Side-chain swaps in an antibody Fv against a muconolactone isomerase domain-containing protein

The target is a muconolactone isomerase domain-containing protein from Saprospira, possibly a single domain of it.

Target sequence: MENYYMLEFEVPAEMQSHVEARSAEHHAKVEELMAQGRIQSFSYSANALRSWAIVRASSAIEVMRLIQELPLQDCMIPSIISLESHHAAAPALAVAAQ

Starting Fv, numbered sequentially along each chain: VH: QVQLQQSGAELVKPGASVKLSCKASGYTFIGSASYWVKQRPGQGLEWIGEIWPFNELTNFNEKFKSKATLTVDKSSSTAYMQLSSLTSEDSAVYYCTRGPHLEYWGQGTLVTVSA VL: DIQMTQSPASLSVSVGETVTITCRASENIGDKLAWYQQKQGKSPQLLVYAASKLADGVPSRFSGSGSGTQYSLKINSLQSEDFGSYYCQHNGSDPITFGGGTKLEIK

Computed backbone of the complex, before any changes:
């Protein structure tokens, strides 16, 4: 049985350089987890020093272990919210965000 | 570099309690889980449990759920494990470990329970 | 609980030989398997994670393989510093468990 969780990660201002140093590794890991279907979506705002993910997991423990797989896990403050449902638009052709 | 410094050896009586500490230094943040592992002399390794610092959520090996209590002090990056109602079976080295692959290990704390 | 059956329990070999240590899980754990080396009186040190990925600083003579329920750690051209105990470990489900260990002795 699988559930959806909303993850929000806050980056403290003093950690910004640590995030920048490892962002490529973090992005690669996120893409890997998305290919596995464990991460459904991922969004990042440099301006807000925050990122968001929707994940599928069978338990909160599995979510915590997914967070620990992330290269930036020790630079961010996580929030985890269980979701009743998750709906997303069908994917369009890949277009660079503007 | 990440370092985990554990508290010193303990010699305690049966029935007592002991509180072990594990201080992280170097680059460590509240988002990292801390794990605890037991090793009796000449024996293998047993996972005790884990604690998530941001909400203090814990997860235990059922074998240790009534034996161990895990806490964390986020401001000092220190994790604690309290062992209660000690018996000779609790005599062991206790490790704290961190990281997504449990790659960072403390030096271990020897607990000896002796009448 | 997932049981980890590690073999052999001990092994006595000469420098330069190739050693294979095996670990069998009672259930499919995918790539959620790690290998550790523990030298006498020291903390465990990670050798391999995700079944086959070498940890930083580990010599290339170490390799991990396997999937599903069968996993191996291979040490090519054994060196004198490789003696000690070796443990497999899974984190595929709760509780996390370790294999019983393999004590590697150098002749």
């Amino acid at each position: 049985m699988e559930n959806y969780y909303m993850l929000e990660f806050e980056v403290p201002a003093e950690m910004q350089s640590h995030v920048e140093a490892r962002s490529a590794e973090h992005h690669a890991k996120v893409e890997e987890l998305m290919a596995q279907g464990r991460i459904q979506s991922f969004s990042y705002s440099a301006n807000a020093l925050r990122s968001w993910a929707i994940v599928r997991a069978s338990s909160a423990i599995e979510v915590m272990r997914l967070i620990q797989e992330l290269p930036l896990q020790d630079c961010m403050i996580p929030s985890i919210i269980s979701l009743e449902s998750h709906h997303a638009a069908a994917p369009a052709l890949a277009v660079a965000a503007q | 570099q990440v370092q985990l410094q554990q508290s010193g050896a303990e010699l305690v009586k049966p029935g007592a309690s002991v509180k072990l500490s594990c201080k992280a230094s170097g680059y460590t943040f509240i988002g990292s889980a801390s794990y605890w592992v037991k090793q009796r002399p000449g024996q293998g390794l047993e996972w005790i449990g884990e604690i998530w610092p941001f909400n203090e959520l814990t997860n235990f090996n059922e074998k240790f759920k009534s034996k161990a209590t895990l806490t964390v002090d986020k401001s000092s990056s220190t994790a604690y494990m309290q062992l209660s109602s000690l018996t000779s079976e609790d005599s062991a080295v206790y490790y704290c470990t961190r990281g997504p692959h449990l790659e960072y290990w403390g030096q271990g704390t020897l607990v000896t329970v002796s009448a | 609980d997932i049981q980890m059956t590690q073999s052999p329990a001990s092994l006595s070999v000469s420098v330069g030989e190739t050693v294979t240590i095996t670990c069998r899980a009672s259930e499919n754990i995918g790539d959620k398997l790690a290998w550790y080396q523990q030298k006498q009186g020291k903390s465990p040190q990670l050798l391999v994670y995700a079944a086959s990925k070498l940890a930083d600083g580990v010599p290339s003579r170490f390799s991990g393989s396997g999937s599903g329920t069968q996993y191996s750690l291979k040490i090519n051209s054994l060196q004198s510093e490789d003696f000690g105990s070796y443990y497999c470990q899974h984190n595929g489900s709760d509780p996390i468990t370790f294999g019983g260990g393999t004590k590697l002795e150098i002749k």

All structures and binding outcomes here are computed predictions, with no experimental affinity data behind them.

1. The first mutant combines heavy-chain G31L and P100L. Gly31, in CDR-H1, only grazes the target's Gln73, Met76 and Pro78, while Pro100, in CDR-H3, rests on its Gln68. When both swaps are applied, binding should strengthen. Leu31 packs against Pro78, and Leu100 covers Glu69 as well as Gln68, although heavy-chain Tyr35 loses its hydrogen bond to Gln68. Added nonpolar contact probably helps, but neither swap can be credited alone. This mutant becomes the baseline, the design to beat.

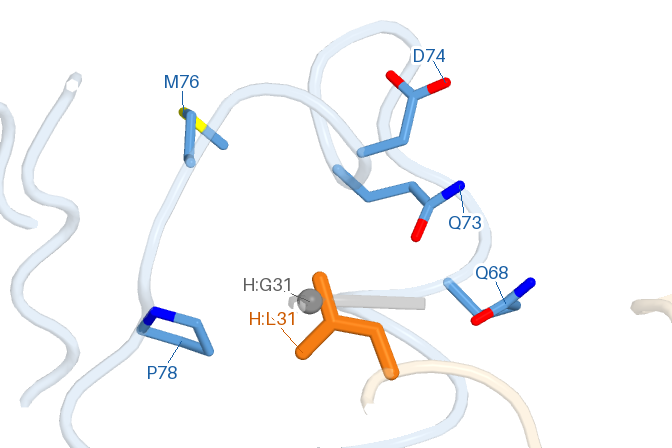
Heavy-chain G31L, with the old side chain gray, the new one orange, and target residues Gln68, Gln73, Asp74, Met76 and Pro78 blue. These views use one predicted model apiece and draw its polar contacts as dashes; the discussion ignores those that don't recur across predictions.

2. Heavy-chain L31M and N55W replace the leucine on the target's Pro78 and a CDR-H2 asparagine on its Met64. The pair renders the binder far less potent in the prediction. No reliable pose emerges, so contacts cannot explain the loss, though tryptophan may be too bulky here. The baseline stays.

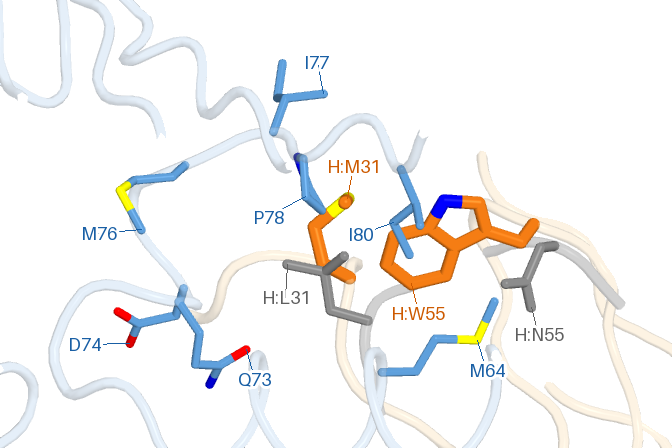
Heavy-chain L31M and N55W, with target residues including Met64 and Pro78.

3. Heavy-chain L31S puts a small polar group in place of the leucine on the target's Pro78. With this swap, predicted binding comes out weaker than for the baseline. Ser31 merely brushes Gln73 and Asp74, the pose shifts, and CDR-H2 loses packing on Ile61 and Met64. Leucine apparently helps seat the neighboring loop too, and it is retained.

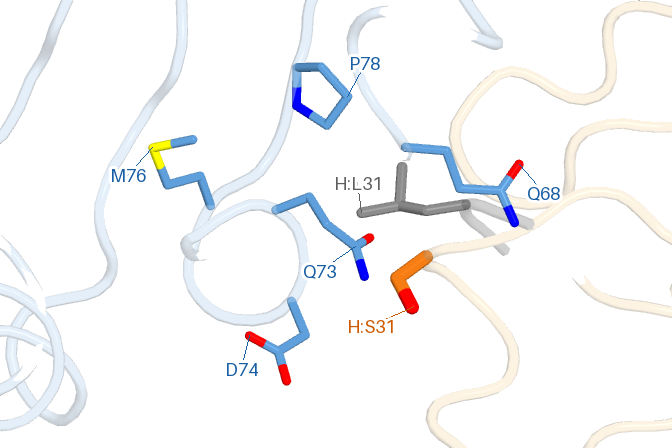
Heavy-chain L31S, with target residues including Gln73, Asp74 and Pro78.

4. Heavy-chain L31F and L100F change the leucine on the target's Pro78 and the one on its Gln68 and Glu69. When introduced together, they impair modelled binding. The complex has no trustworthy pose; a rigid ring may fit poorly at either site or both. Both leucines stay.

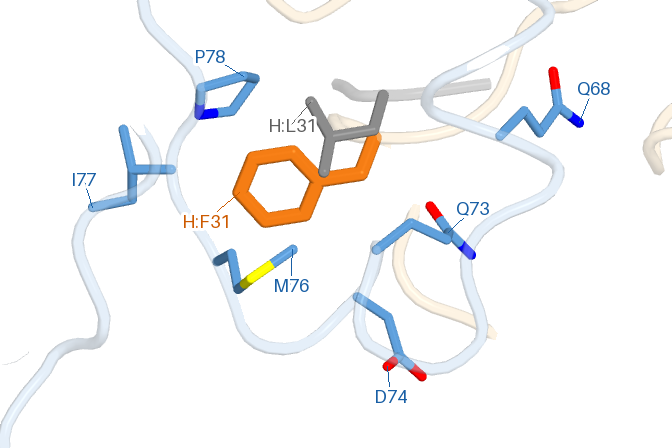
Heavy-chain L31F, with target residues including Asp74, Met76 and Pro78.

5. Heavy-chain F54H and N59G both lie in CDR-H2, where Phe54 contacts the target's Met64 and Pro78, and Asn59 its Ile61. When they are applied, binding should persist about unchanged. His54 stays on Pro78 and hydrogen-bonds to its backbone, but leaves Met64, while Gly59 hardly reaches Ile61. Polar gains may offset the lost packing. Neither swap is kept.

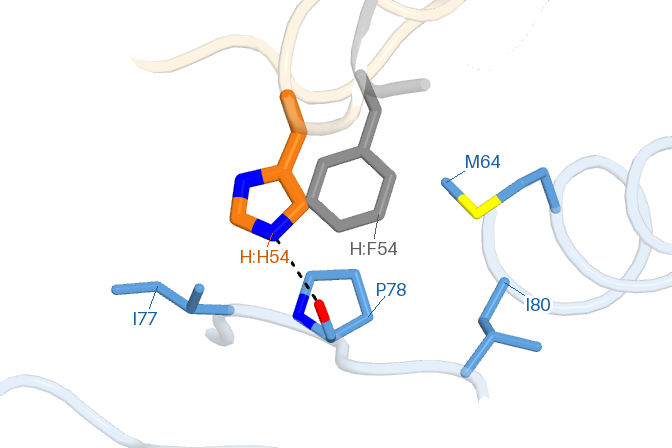
Heavy-chain F54H, with target residues Met64, Ile77, Pro78 and Ile80.

6. Heavy-chain L31W and F54I alter two residues that both lean on the target's Pro78, with Phe54 also touching Met64. They render the binder less potent in the model. No dependable pose is found to show why, though tryptophan could crowd the space leucine fills. The baseline is unchanged.

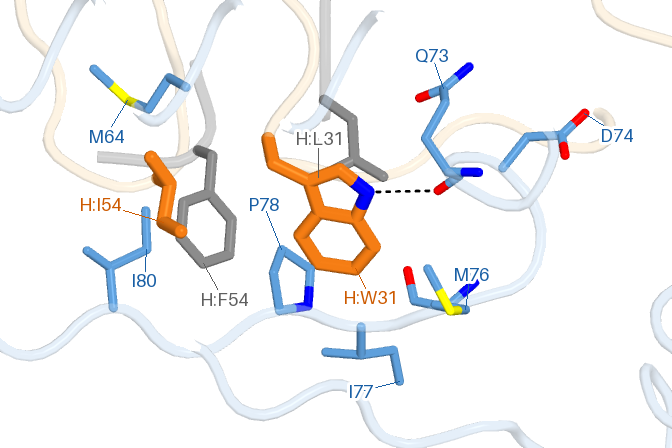
Heavy-chain L31W and F54I, with target residues including Met64, Asp74 and Pro78.

7. Heavy-chain W52Y changes the CDR-H2 tryptophan lying across the target's helical residues Ile61, Met64, Arg65 and Gln68. With this swap, computed binding comes out stronger than for the baseline. Tyr52 gives up Arg65 but holds the rest. Heavy-chain Leu31 moves from Pro78 to Asp74, the heavy-chain Ala33 backbone hydrogen-bonds to Gln68, and light-chain Lys32 forms a salt bridge with Glu69. The smaller ring may let the surrounding loops settle better. Tyr52 is carried forward.

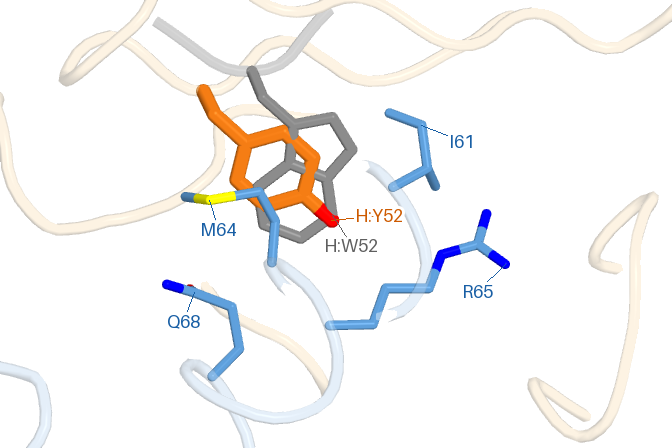
Heavy-chain W52Y, with target residues Ile61, Met64, Arg65 and Gln68.

8. Light-chain I96W enlarges a CDR-L3 residue that has no consistent target contact in the baseline. When introduced into this binder, it improves predicted binding. Trp96 packs against the target's Arg65. The broad indole probably spans a gap that isoleucine leaves, and aromatic faces pair well with arginine. The swap joins the baseline.

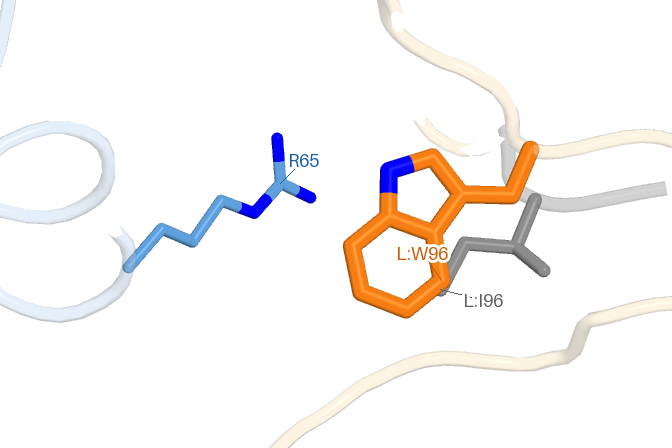
Light-chain I96W, with the target's Arg65.

9. Light-chain K32R changes a CDR-L1 lysine that forms a salt bridge with the target's Glu69 but also sits near its positively charged Arg38. When the swap is applied, binding should stay much the same. Arginine keeps both the salt bridge and the like-charge neighbor, so the balance presumably holds. Lys32 remains.

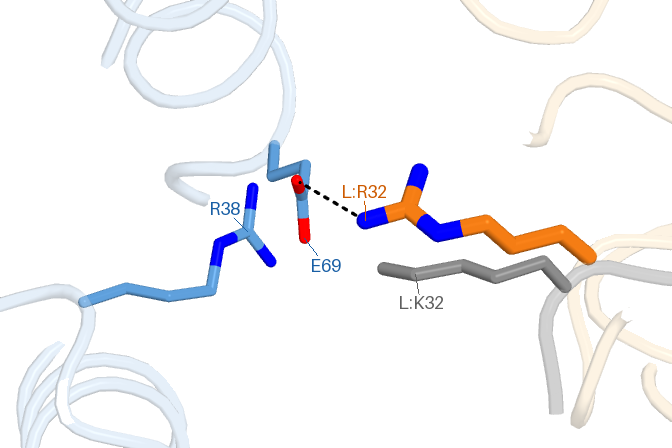
Light-chain K32R, with target residues Arg38 and Glu69.

10. Heavy-chain H101Y replaces a CDR-H3 histidine that makes no lasting contact with the target. It renders the binder neither noticeably more nor less potent in the prediction. Tyr101 does not engage the target either, which likely explains the indifference. The swap is dropped.

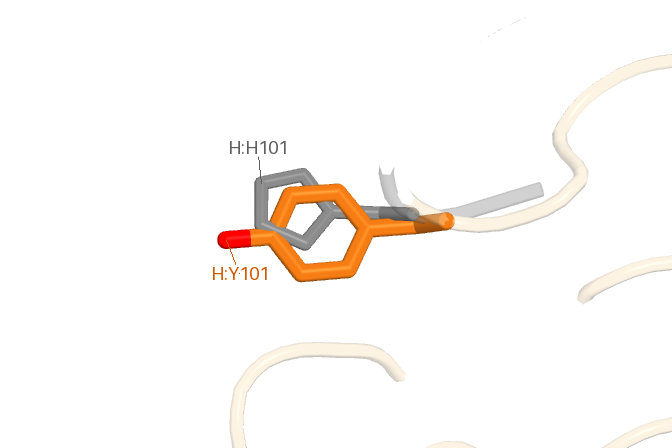
Heavy-chain H101Y, with no target residue near enough to be drawn.

11. Heavy-chain S32Y is paired with heavy-chain F54I. Ser32, in CDR-H1, only skims the target's Gln68, and Phe54 rests on its Pro78. With both swaps, modelled binding comes out stronger than for the baseline. Tyr32 packs against Gln73 and Asp74 and hydrogen-bonds to Asp74, while Ile54 maintains the Pro78 contact. The new contacts are tyrosine's, but neither swap is tested alone. Both enter the baseline. Since Ile54 is tolerated here, suspicion for mutant 6 leans toward Trp31, although the backgrounds differ.

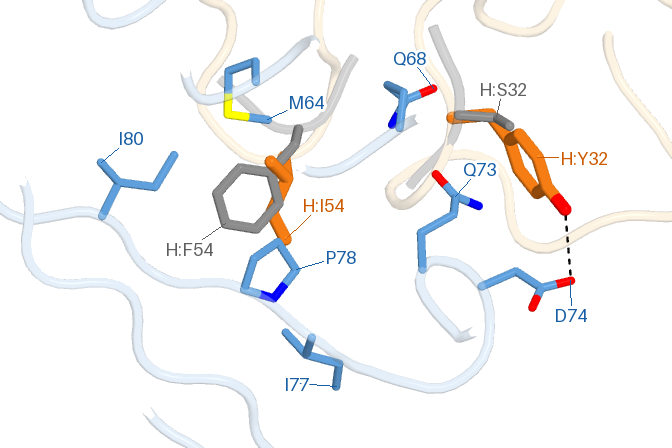
Heavy-chain S32Y and F54I, with target residues including Gln73, Asp74 and Pro78.

12. Heavy-chain Y52V removes the ring covering the target's Ile61, Met64 and Gln68. When introduced, it impairs predicted binding. Val52 reaches only Met64, and the heavy-chain Leu31 backbone loses a hydrogen bond to Gln68. Heavy-chain Tyr35 picks up a bond to Gln68 and heavy-chain Glu50 contacts Ile61, apparently without making up the loss. Valine seems too short to span this helix face, so Tyr52 stays.

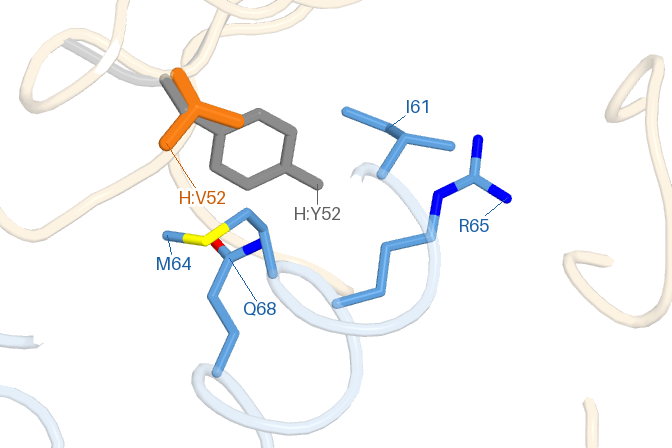
Heavy-chain Y52V, with target residues Ile61, Met64, Arg65 and Gln68.

13. Heavy-chain A33R and T58I change the alanine whose backbone hydrogen-bonds to the target's Gln68 and a CDR-H2 threonine that scarcely meets its Ile61. When they are applied, binding should weaken sharply. Without a credible pose the cause is uncertain, but a long cation could crowd Gln68 or repel the target's Arg65. Both swaps are discarded.

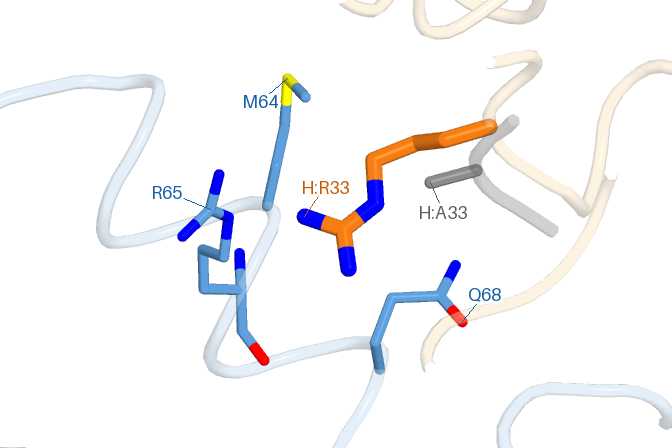
Heavy-chain A33R, with target residues Met64, Arg65 and Gln68.

14. Light-chain D94I replaces the CDR-L3 aspartate that forms a salt bridge with the target's Arg65. It renders the binder much less potent in the model. Ile94 still packs against Arg65 but cannot pair with its charge, and heavy-chain Leu100 loses contact with that arginine. Nonpolar contact appears to be a poor substitute for the salt bridge. Asp94 is retained.

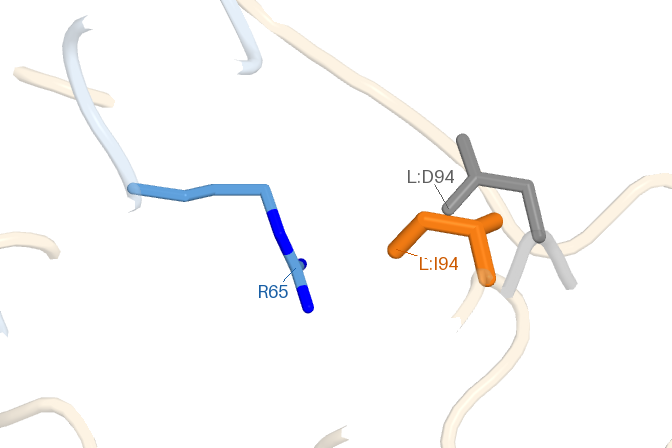
Light-chain D94I, with the target's Arg65.

15. Heavy-chain Y52D puts a short acid in place of the ring on the target's Ile61, Met64 and Gln68. With this swap, predicted binding comes out far weaker than for the baseline. Like valine, Asp52 touches only Met64, and heavy-chain Leu31 loses its backbone bond to Gln68. This time heavy-chain Tyr32 also lets go of Asp74. A charge against a nonpolar patch probably compounds the lost coverage, and the swap is not kept.

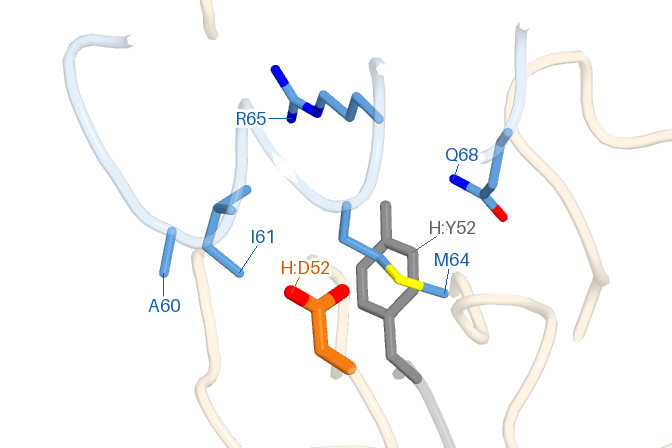
Heavy-chain Y52D, with target residues Ala60, Ile61, Met64, Arg65 and Gln68.

The best design overall is mutant 11, which carries heavy-chain G31L, S32Y, W52Y, F54I and P100L, plus light-chain I96W. It is predicted to bind far better than the starting Fv, with a confidently modelled interface.

Final sequence: VH: QVQLQQSGAELVKPGASVKLSCKASGYTFILYASYWVKQRPGQGLEWIGEIYPINELTNFNEKFKSKATLTVDKSSSTAYMQLSSLTSEDSAVYYCTRGLHLEYWGQGTLVTVSA VL: DIQMTQSPASLSVSVGETVTITCRASENIGDKLAWYQQKQGKSPQLLVYAASKLADGVPSRFSGSGSGTQYSLKINSLQSEDFGSYYCQHNGSDPWTFGGGTKLEIK

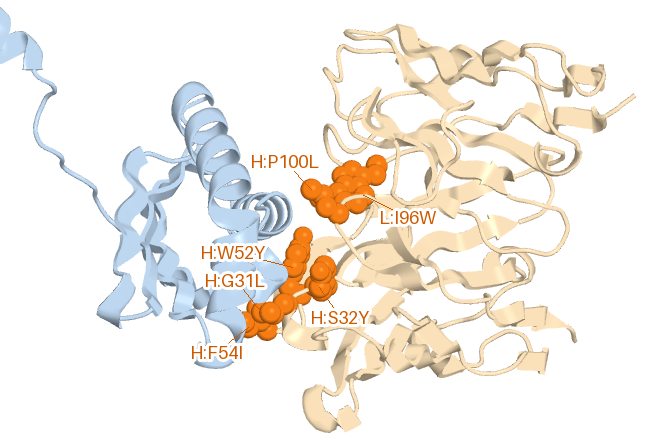
The whole final complex, with the target pale blue, the binder pale orange, and side chains that differ from the start as orange spheres.

The predictions favor a binder that covers the target's helix from Ala60 to Glu69 and extends to Gln73, Asp74 and Pro78. The target's Arg65 wants both charge pairing and packing: acids at heavy-chain 50 and light-chain 94, with light-chain Trp96 and heavy-chain Leu100 alongside. Across Ile61, Met64 and Gln68, heavy-chain 52 does best with tyrosine, ahead of the larger tryptophan and the short valine or aspartate. Gln68 also takes backbone hydrogen bonds from heavy-chain Leu31 and Ala33. Near Asp74, the favored pairing is leucine at heavy-chain 31 and a hydrogen-bonding tyrosine at 32, while heavy-chain 54 tolerates several side chains against Pro78.

The predictions argue against shrinking heavy-chain 52, putting serine at heavy-chain 31, or trading the acid at light-chain 94 for a nonpolar residue. Aromatics at heavy-chain 31, tryptophan at 55 and arginine at 33 are suspect too, though each is tried only alongside another swap. Exchanging like for like at light-chain 32, or placing tyrosine away from the target at heavy-chain 101, brings no expected gain.